The starting design was a 75-residue minibinder that laid one face of its beta sheet against a helix of the bacillithiol system redox-active protein YtxJ from Flavobacteriales. All structures and binding effects described here were computed, not measured.

Target sequence: MNWKHLTSLADLDKAISASDLGTVVLFKHSTRCSVSRIALKMFEQGWDDSLNDVTAYYLDLLENRPVSAAIGEKLNIEHQSPQMLILKNGHVTHHANHHAIDVNTVKNYL

Starting binder: RRVRVAIDVSKADKDAPPSLLVPVDAFLFDEDGMTRLTATRRGNTVVARDARGNVFVFRLEGDDRVWIFDVEIPQ

Predicted structure:
Amino acid sequence: MNWKHLTSLADLDKAISASDLGTVVLFKHSTRCSVSRIALKMFEQGWDDSLNDVTAYYLDLLENRPVSAAIGEKLNIEHQSPQMLILKNGHVTHHANHHAIDVNTVKNYL
Amino acid sequence: RRVRVAIDVSKADKDAPPSLLVPVDAFLFDEDGMTRLTATRRGNTVVARDARGNVFVFRLEGDDRVWIFDVEIPQ
């Protein structure tokens, strides 16, 4: 799978706008946390060709705290780490935290 | 019953002697959720234990820092 990276507020605005055209996933990752590294690995391993039209964004939480804060404010979501968000039409249609993150859930929101 | 075991060796020193026992992070995933395991690595071998006394032994062949295994547990 190919990650787009969220490193600015402009990147976040692009991700939200892209959700008007198709399903967008935001994955908030803490690089120093085993639970987050495991969740990311499992998510990547389960990403298959049925998700080719989904745009996936990766957020490094330790490097991009203002972007993480903006996600909470703009999308009205309580921050958790790790956290996966599914966006459609500028709104969060589903979110999952920690070990509840499952890439197969994305298949239900295509 | 089938479960998944995840092992994270990211904090292990890659330059540690192969005879050294080093604690690593390991978790078991089943229908009830996630459970932390007590796990140590020696060389390419990880031994993990749950609170019920089940013992899991894994070989880590390669340079990945996170490993996911499918495991069958009797009962």
């Amino acid at each position: 799978m190919n990650w787009k990276h969220l490193t600015s507020l402009a990147d976040l605005d692009k991700a939200i706008s892209a959700s008007d055209l198709g399903t967008v996933v935001l994955f908030k990752h803490s690089t120093r946390c085993s639970v987050s590294r495991i969740a990311l690995k499992m998510f990547e391993q389960g990403w298959d060709d049925s998700l080719n039209d989904v745009t996936a964004y990766y957020l490094d939480l330790l490097e991009n705290r203002p972007v993480s804060a903006a996600i909470g404010e703009k999308l009205n979501i309580e921050h958790q780490s790790p956290q996966m968000l599914i966006l459609k039409n500028g709104h969060v249609t589903h979110h999952a935290n920690h070990h509840a993150i499952d890439v197969n859930t994305v298949k239900n929101y295509l | 019953r089938r479960v998944r075991v995840a092992i994270d060796v990211s904090k292990a020193d890659k330059d540690a002697p192969p005879s050294l026992l080093v604690p690593v992070d390991a978790f078991l995933f089943d229908e009830d959720g996630m459970t932390r395991l007590t796990a140590t690595r020696r060389g390419n071998t990880v031994v993990a234990r749950d609170a019920r006394g089940n013992v899991f032994v894994f070989r880590l062949e390669g340079d990945d820092r996170v490993w996911i295994f499918d495991v069958e547990i009797p009962q």

The target helix offered a hydrophobic patch of V35, I38 and M42, which the binder covered with A6, F27, F29, M34, V66 and I68. Binder R4 also leaned on target M42, while F29 and M34 reached the target's loop residue H99. Around the rim, binder D8 and D25 hydrogen-bonded to target S34, binder D8 and S10 engaged target R37, and binder D64 formed a salt bridge with target K41. Each variant was built on, and compared with, the best design up to that point, which I call the reference.

The R41L/R65D variant was predicted to bind more strongly than the starting design. Binder position 41 made no lasting target contact with either side chain. R65 had made none either, but D65 formed a salt bridge with target R37, while binder S10 stopped packing against that arginine. Putting an acid in place of a positive charge near R37 plausibly helped, though neither mutation was tested alone. Both went into the new reference.

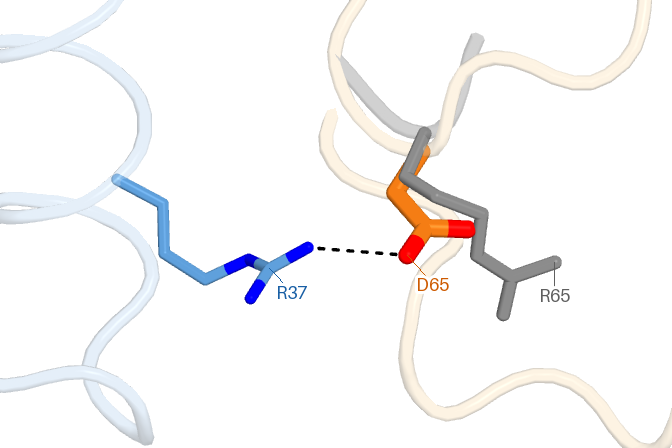
R65D beside target R37, with the old side chain in gray, the new one in orange and the target residue in blue. Each close-up shows one of several predicted models, with close polar atoms joined by dashes; the text follows the consensus of the predictions, so the two can differ.

Swapped into the reference, V66E/I68H severely impaired predicted binding. Binder V66 had rested against target R37, I38 and K41, and I68 against K41, M42 and Q45. The mutant could not be placed reliably on the target. Glutamate might seem a natural partner for those basic residues, but the pair probably sacrificed nonpolar packing along the helix, and it was discarded.

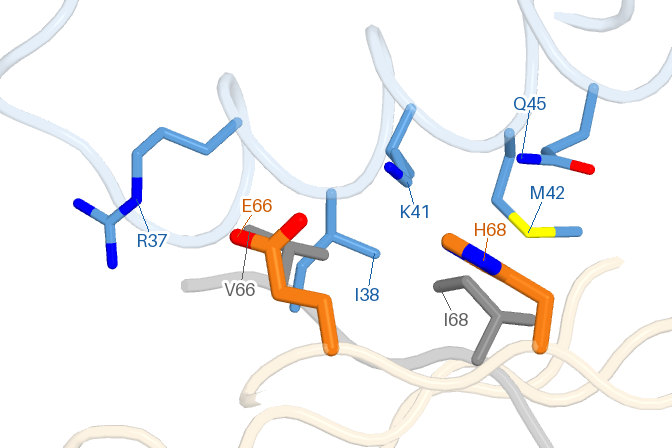
V66E and I68H with target R37, I38, K41, M42 and Q45.

With D32N on the binder, computed affinity roughly matched the reference. This loop residue had no persistent target contact as either acid or amide, so its charge seemed to matter little. D32 stayed.

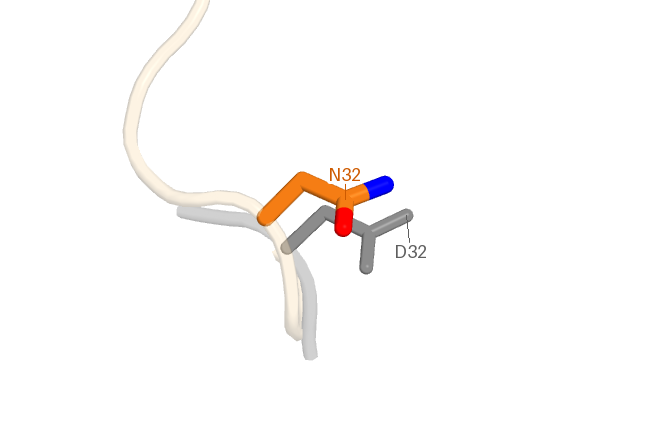
D32N, with no target residue near enough to be drawn.

The modelled interaction of the F29W/D65G variant kept about the strength of the reference. Tryptophan covered the same target residues as phenylalanine: I38, M42 and H99. Glycine gave up the salt bridge to target R37, which now had binder S10 against it and the like-charged binder K11 nearby. The larger ring may have offset that loss, or both effects may have been small. Neither mutation was kept.

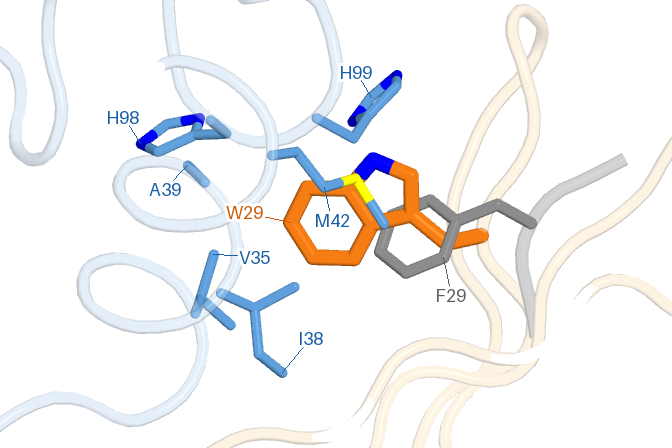
F29W among target residues including I38, M42 and H99.

Introducing G33N boosted predicted binding to the target. The glycine, in the binder's third strand, had made no stable contact, and the asparagine only grazed target H99, so the contacts do not really explain the gain. G33N joined the reference.

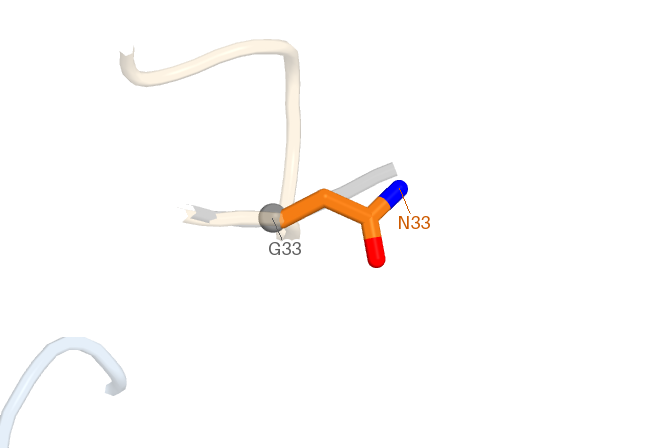
G33N, with no target residue within drawing distance.

For D63N, predicted affinity was about level with the reference. Unlike its binder neighbours D64 and D65, this loop residue had no regular partner on the target before or after, which probably made its charge dispensable. The mutation was not carried forward.

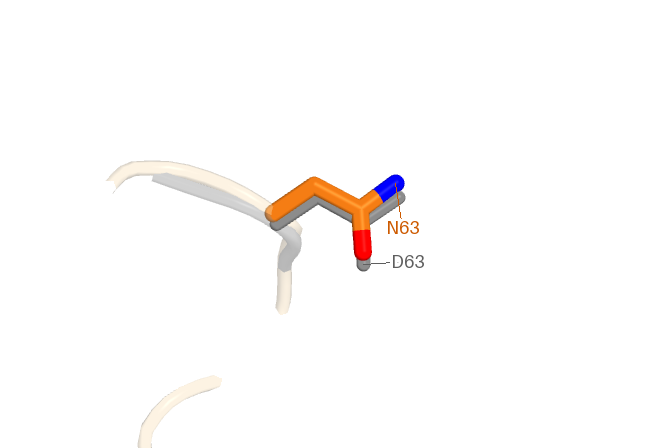
D63N, with no target residue close enough to show.

The F29A variant lost a great deal of computed binding strength. The binder's phenyl ring had lain across target I38 and M42, whereas alanine scarcely reached M42. As a single mutation, this was direct evidence that the side chain at 29 mattered, most likely because it buried that part of the hydrophobic patch.

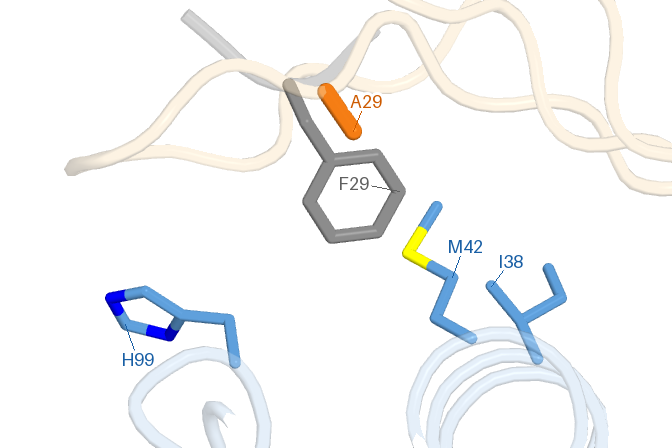
F29A with target I38, M42 and H99.

Placed in the reference, K11E/I68Q sharply weakened modelled binding. Binder K11 had only brushed target R32. E11 formed a salt bridge with target R37, but binder D65 lost its own, so one bridge merely replaced another. Binder Q68 stayed against target M42 and hydrogen-bonded to Q45, but lacked the isoleucine's packing on K41. Binder F29 also came off M42, while D8 and S10 gained packing on target I38 and R37, respectively. The new contacts apparently could not repay the lost ones.

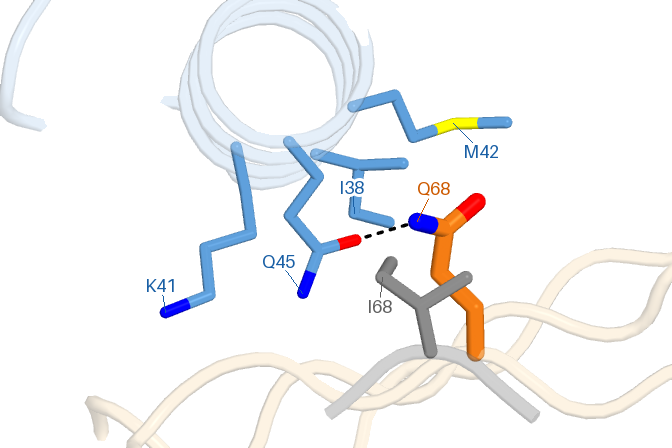
I68Q with target I38, K41, M42 and Q45.

With M34L on the binder, expected affinity fell below the reference. Both side chains sat against target H99, so the contacts leave the drop unexplained. Perhaps flexible, unbranched methionine fitted that surface better than leucine. M34 was retained.

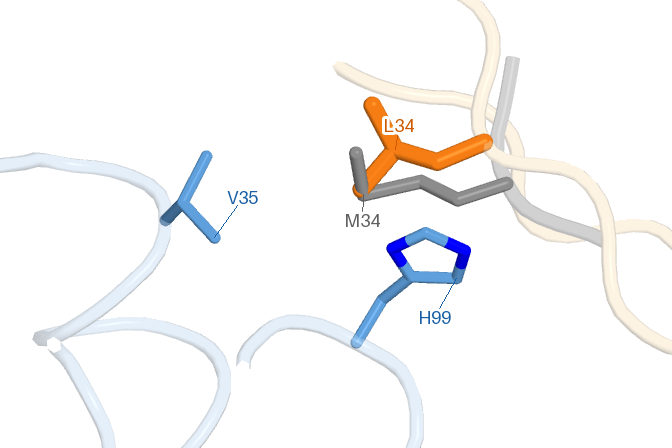
M34L next to target V35 and H99.

The predicted interaction of the F29Y/V47T variant gained strength over the reference. Binder Y29 kept the ring's packing on target I38 and M42 and also reached H99, which F29 no longer did in this background. Tyrosine adds a polar tip to an aromatic ring, a reasonable match for a hydrophobic patch bordered by histidine. Binder position 47 stayed out of the interface, but an indirect contribution cannot be excluded. Both mutations were carried forward.

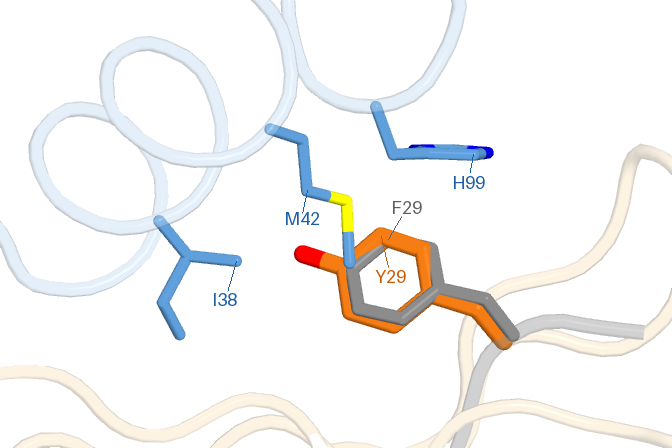
F29Y with target I38, M42 and H99.

Adding D8W/I68Q badly damaged predicted binding, and no dependable bound arrangement emerged. Binder D8 had hydrogen-bonded to target S34 and paired with R37, while I68 had lain against target K41 and M42. Tryptophan removes the charge and adds considerable bulk at a polar site. I68Q had already appeared in another large loss, however, so the blame cannot be assigned to D8W alone.

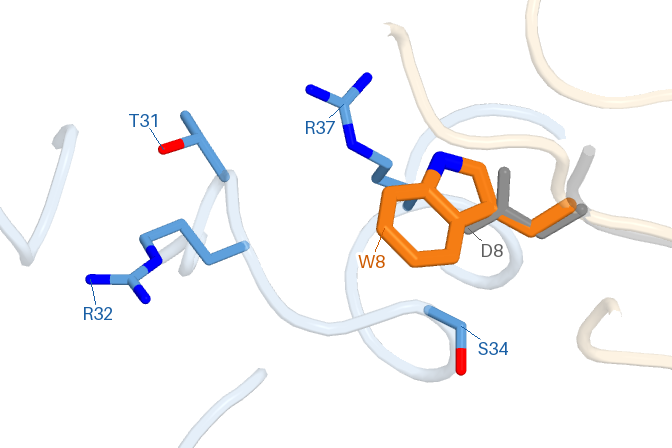
D8W with target T31, R32, S34 and R37.

For A6L/Y29N, computed affinity dropped far below the reference. Binder A6 had touched target I38, and leucine extended to M42 as well. Asparagine at 29 kept only a faint contact with M42, giving up I38 and H99. Binder D32 also lost its backbone hydrogen bond to target H99, and binder M34 left target V35. Extra bulk at 6 apparently could not stand in for the ring at 29.

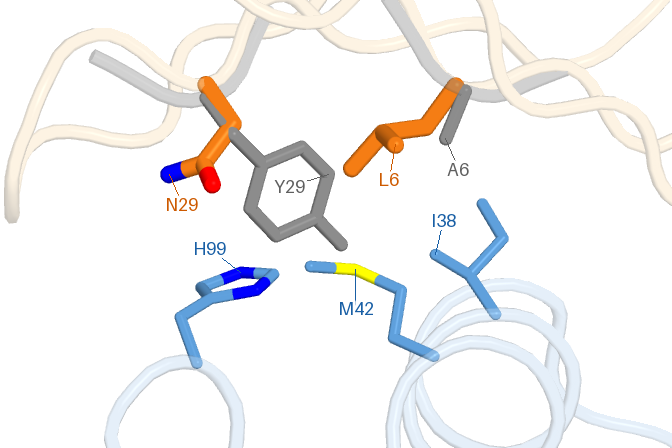
A6L and Y29N with target I38, M42 and H99.

The variant carrying A6L alone also lost much of the reference's modelled binding strength. Where alanine had fitted against target I38, leucine left the binder without a convincing placement. The likely reading is that the sheet lay so close to the helix here that only a small side chain fitted, and that A6L contributed to the preceding loss too.

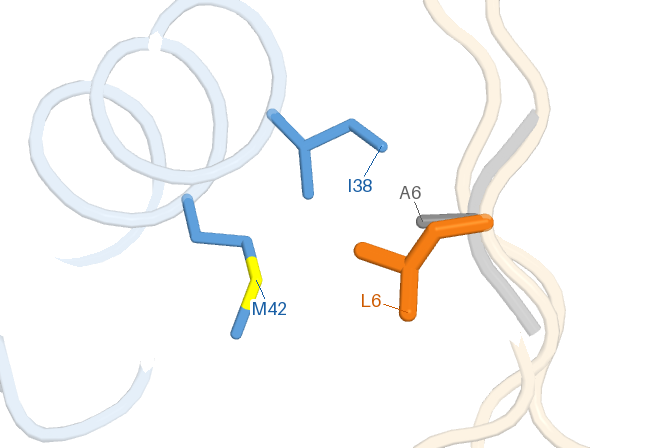
A6L with target I38 and M42.

Swapped into the reference, S10F/Y29P impaired predicted binding. Binder F10 lay against target R37, which serine had hardly touched, while P29 held target M42 but not I38 or H99. The surrounding contacts shifted: binder F27 traded target V35 for S34, binder M34 gained I38, R4 left M42, and V66 lost its backbone hydrogen bond to K41. Proline lacks an aromatic ring and suits strands poorly, though the new packing may have cushioned the loss.

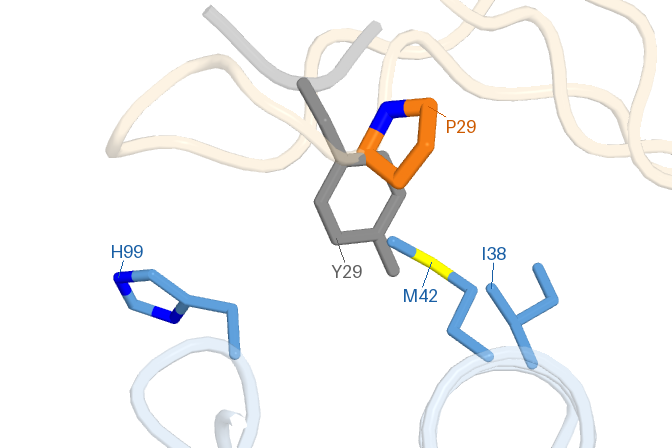
Y29P with target I38, M42 and H99.

With D25T/V66Q on the binder, predicted affinity decreased steeply. T25 still touched target S34 but no longer hydrogen-bonded to it. Q66 remained against target R37 and K41, yet lost the valine's contact with I38 and its backbone hydrogen bond to K41. Binder D8 picked up I38, and the bridge from binder D65 to R37 disappeared. Either the weakened polar anchor or the poorer hydrophobic cover could have been responsible.

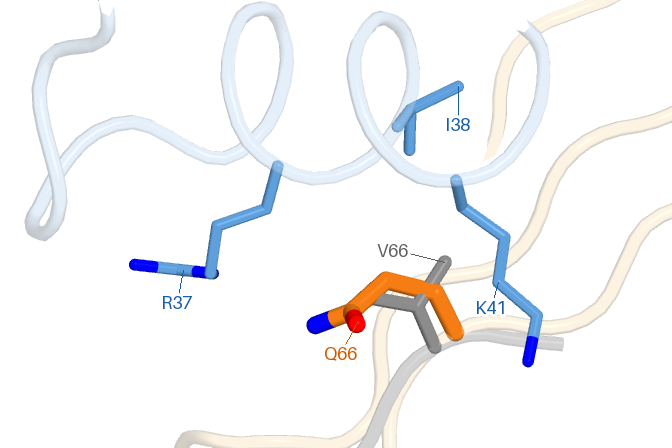
V66Q with target R37, I38 and K41.

The R4Y/D64L variant made a weaker computed interaction than the reference. Binder Y4 rested on target M42 as arginine had, while L64 replaced the salt bridge to target K41 with a glancing contact. Binder Y29 also lost M42, and I68 lost K41. Removing a charge pair without gaining packing partners is a plausible cause, although the mutations were not separated.

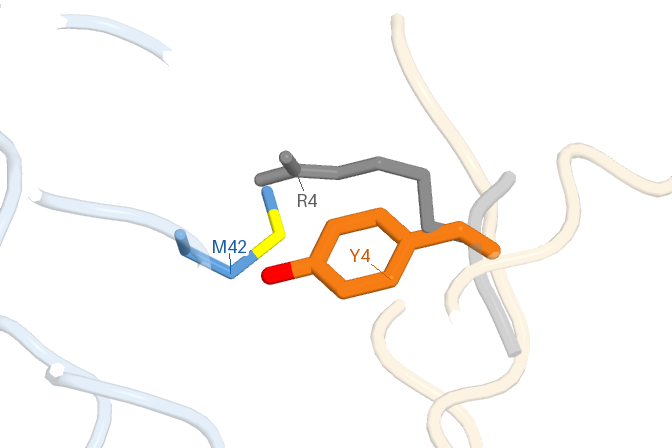
R4Y beside target M42.

Introducing K11T/Y29M greatly reduced modelled binding. Binder T11 gave up a marginal contact with target R32, and M29 covered target I38 and M42 but not H99. Binder F27 also came off target V35, D65 lost its bridge to R37, and V66 lost its backbone bond to K41. This suggested that hydrophobicity alone was not enough at 29, with the caveat that K11T came along.

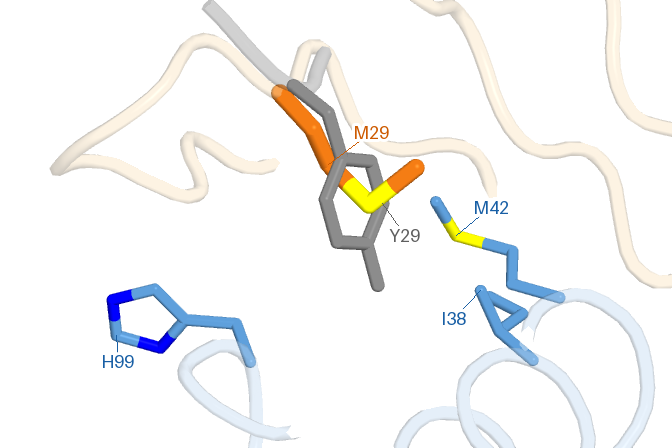
Y29M with target I38, M42 and H99.

For S10W/Y29G, expected affinity was far lower than the reference. Binder W10 spread over target R32 and R37, where serine had only skimmed R37, but G29 kept none of the tyrosine's contacts. The backbone hydrogen bonds from binder D32 and V66 vanished, binder M34 left target V35, and binder E31 came near the like-charged target D102. Added packing at the rim seemingly could not make up for uncovering the hydrophobic patch.

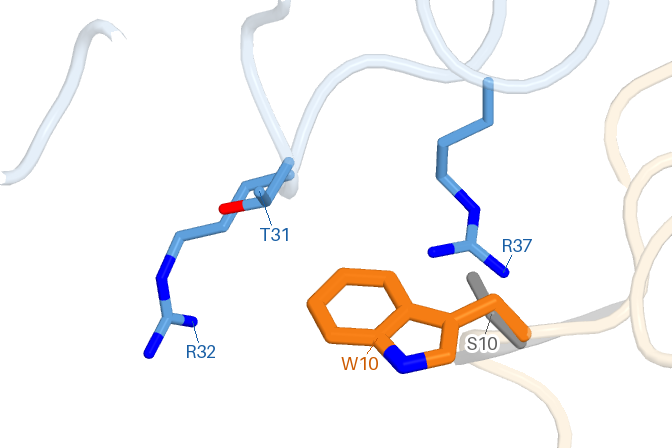
S10W with target T31, R32 and R37.

The F27D variant was predicted to interact far more weakly than the reference. Binder F27 had covered target V35 and I38, and with aspartate no trustworthy complex was obtained. Replacing a large nonpolar ring with a short acid probably both removed packing and set a charge against a surface with nothing to pair with it.

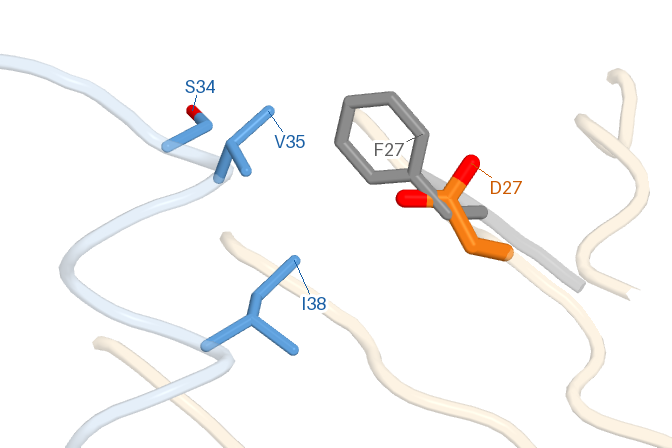
F27D with target S34, V35 and I38.

The best design overall was the reference established by F29Y/V47T, carrying F29Y/G33N/R41L/V47T/R65D relative to the start. It was predicted to bind far better than the starting design, and its interface was modelled with confidence.

Final binder: RRVRVAIDVSKADKDAPPSLLVPVDAFLYDEDNMTRLTATLRGNTVTARDARGNVFVFRLEGDDDVWIFDVEIPQ

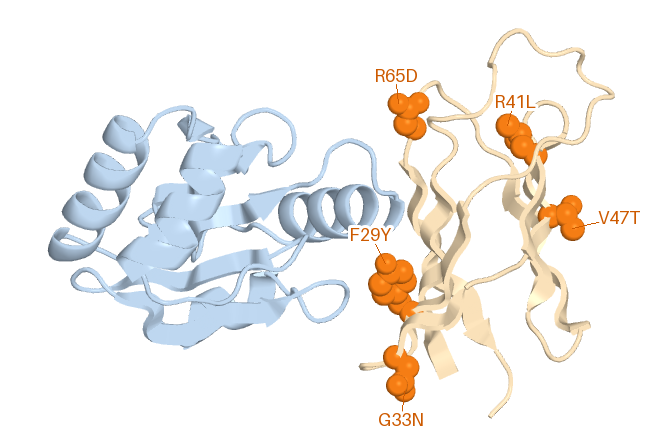
The final complex, with the target in pale blue, the binder in pale orange and the side chains that differ from the start as orange spheres.

For this target, the predictions favor a closely fitted nonpolar surface over V35, I38 and M42. On the binder, that means aromatic rings at 27 and 29, with Y29 also reaching target H99, a small alanine at 6, and methionine rather than leucine at 34. The branched aliphatics V66 and I68 complete the cover, although they were only ever changed alongside another mutation.

At the rim, the predictions favor binder aspartates: D8 and D25 for target S34, D8 and D65 for target R37, and D64 for target K41. That evidence also came from paired mutations, whereas the charges at binder 32 and 63 could each be removed with little effect. The changes to avoid, by these predictions, are extra bulk at binder position 6, an acid at 27, a non-aromatic residue at 29, polar side chains at 66 or 68, and hydrophobic replacements for the acids that pair with the target's basic residues.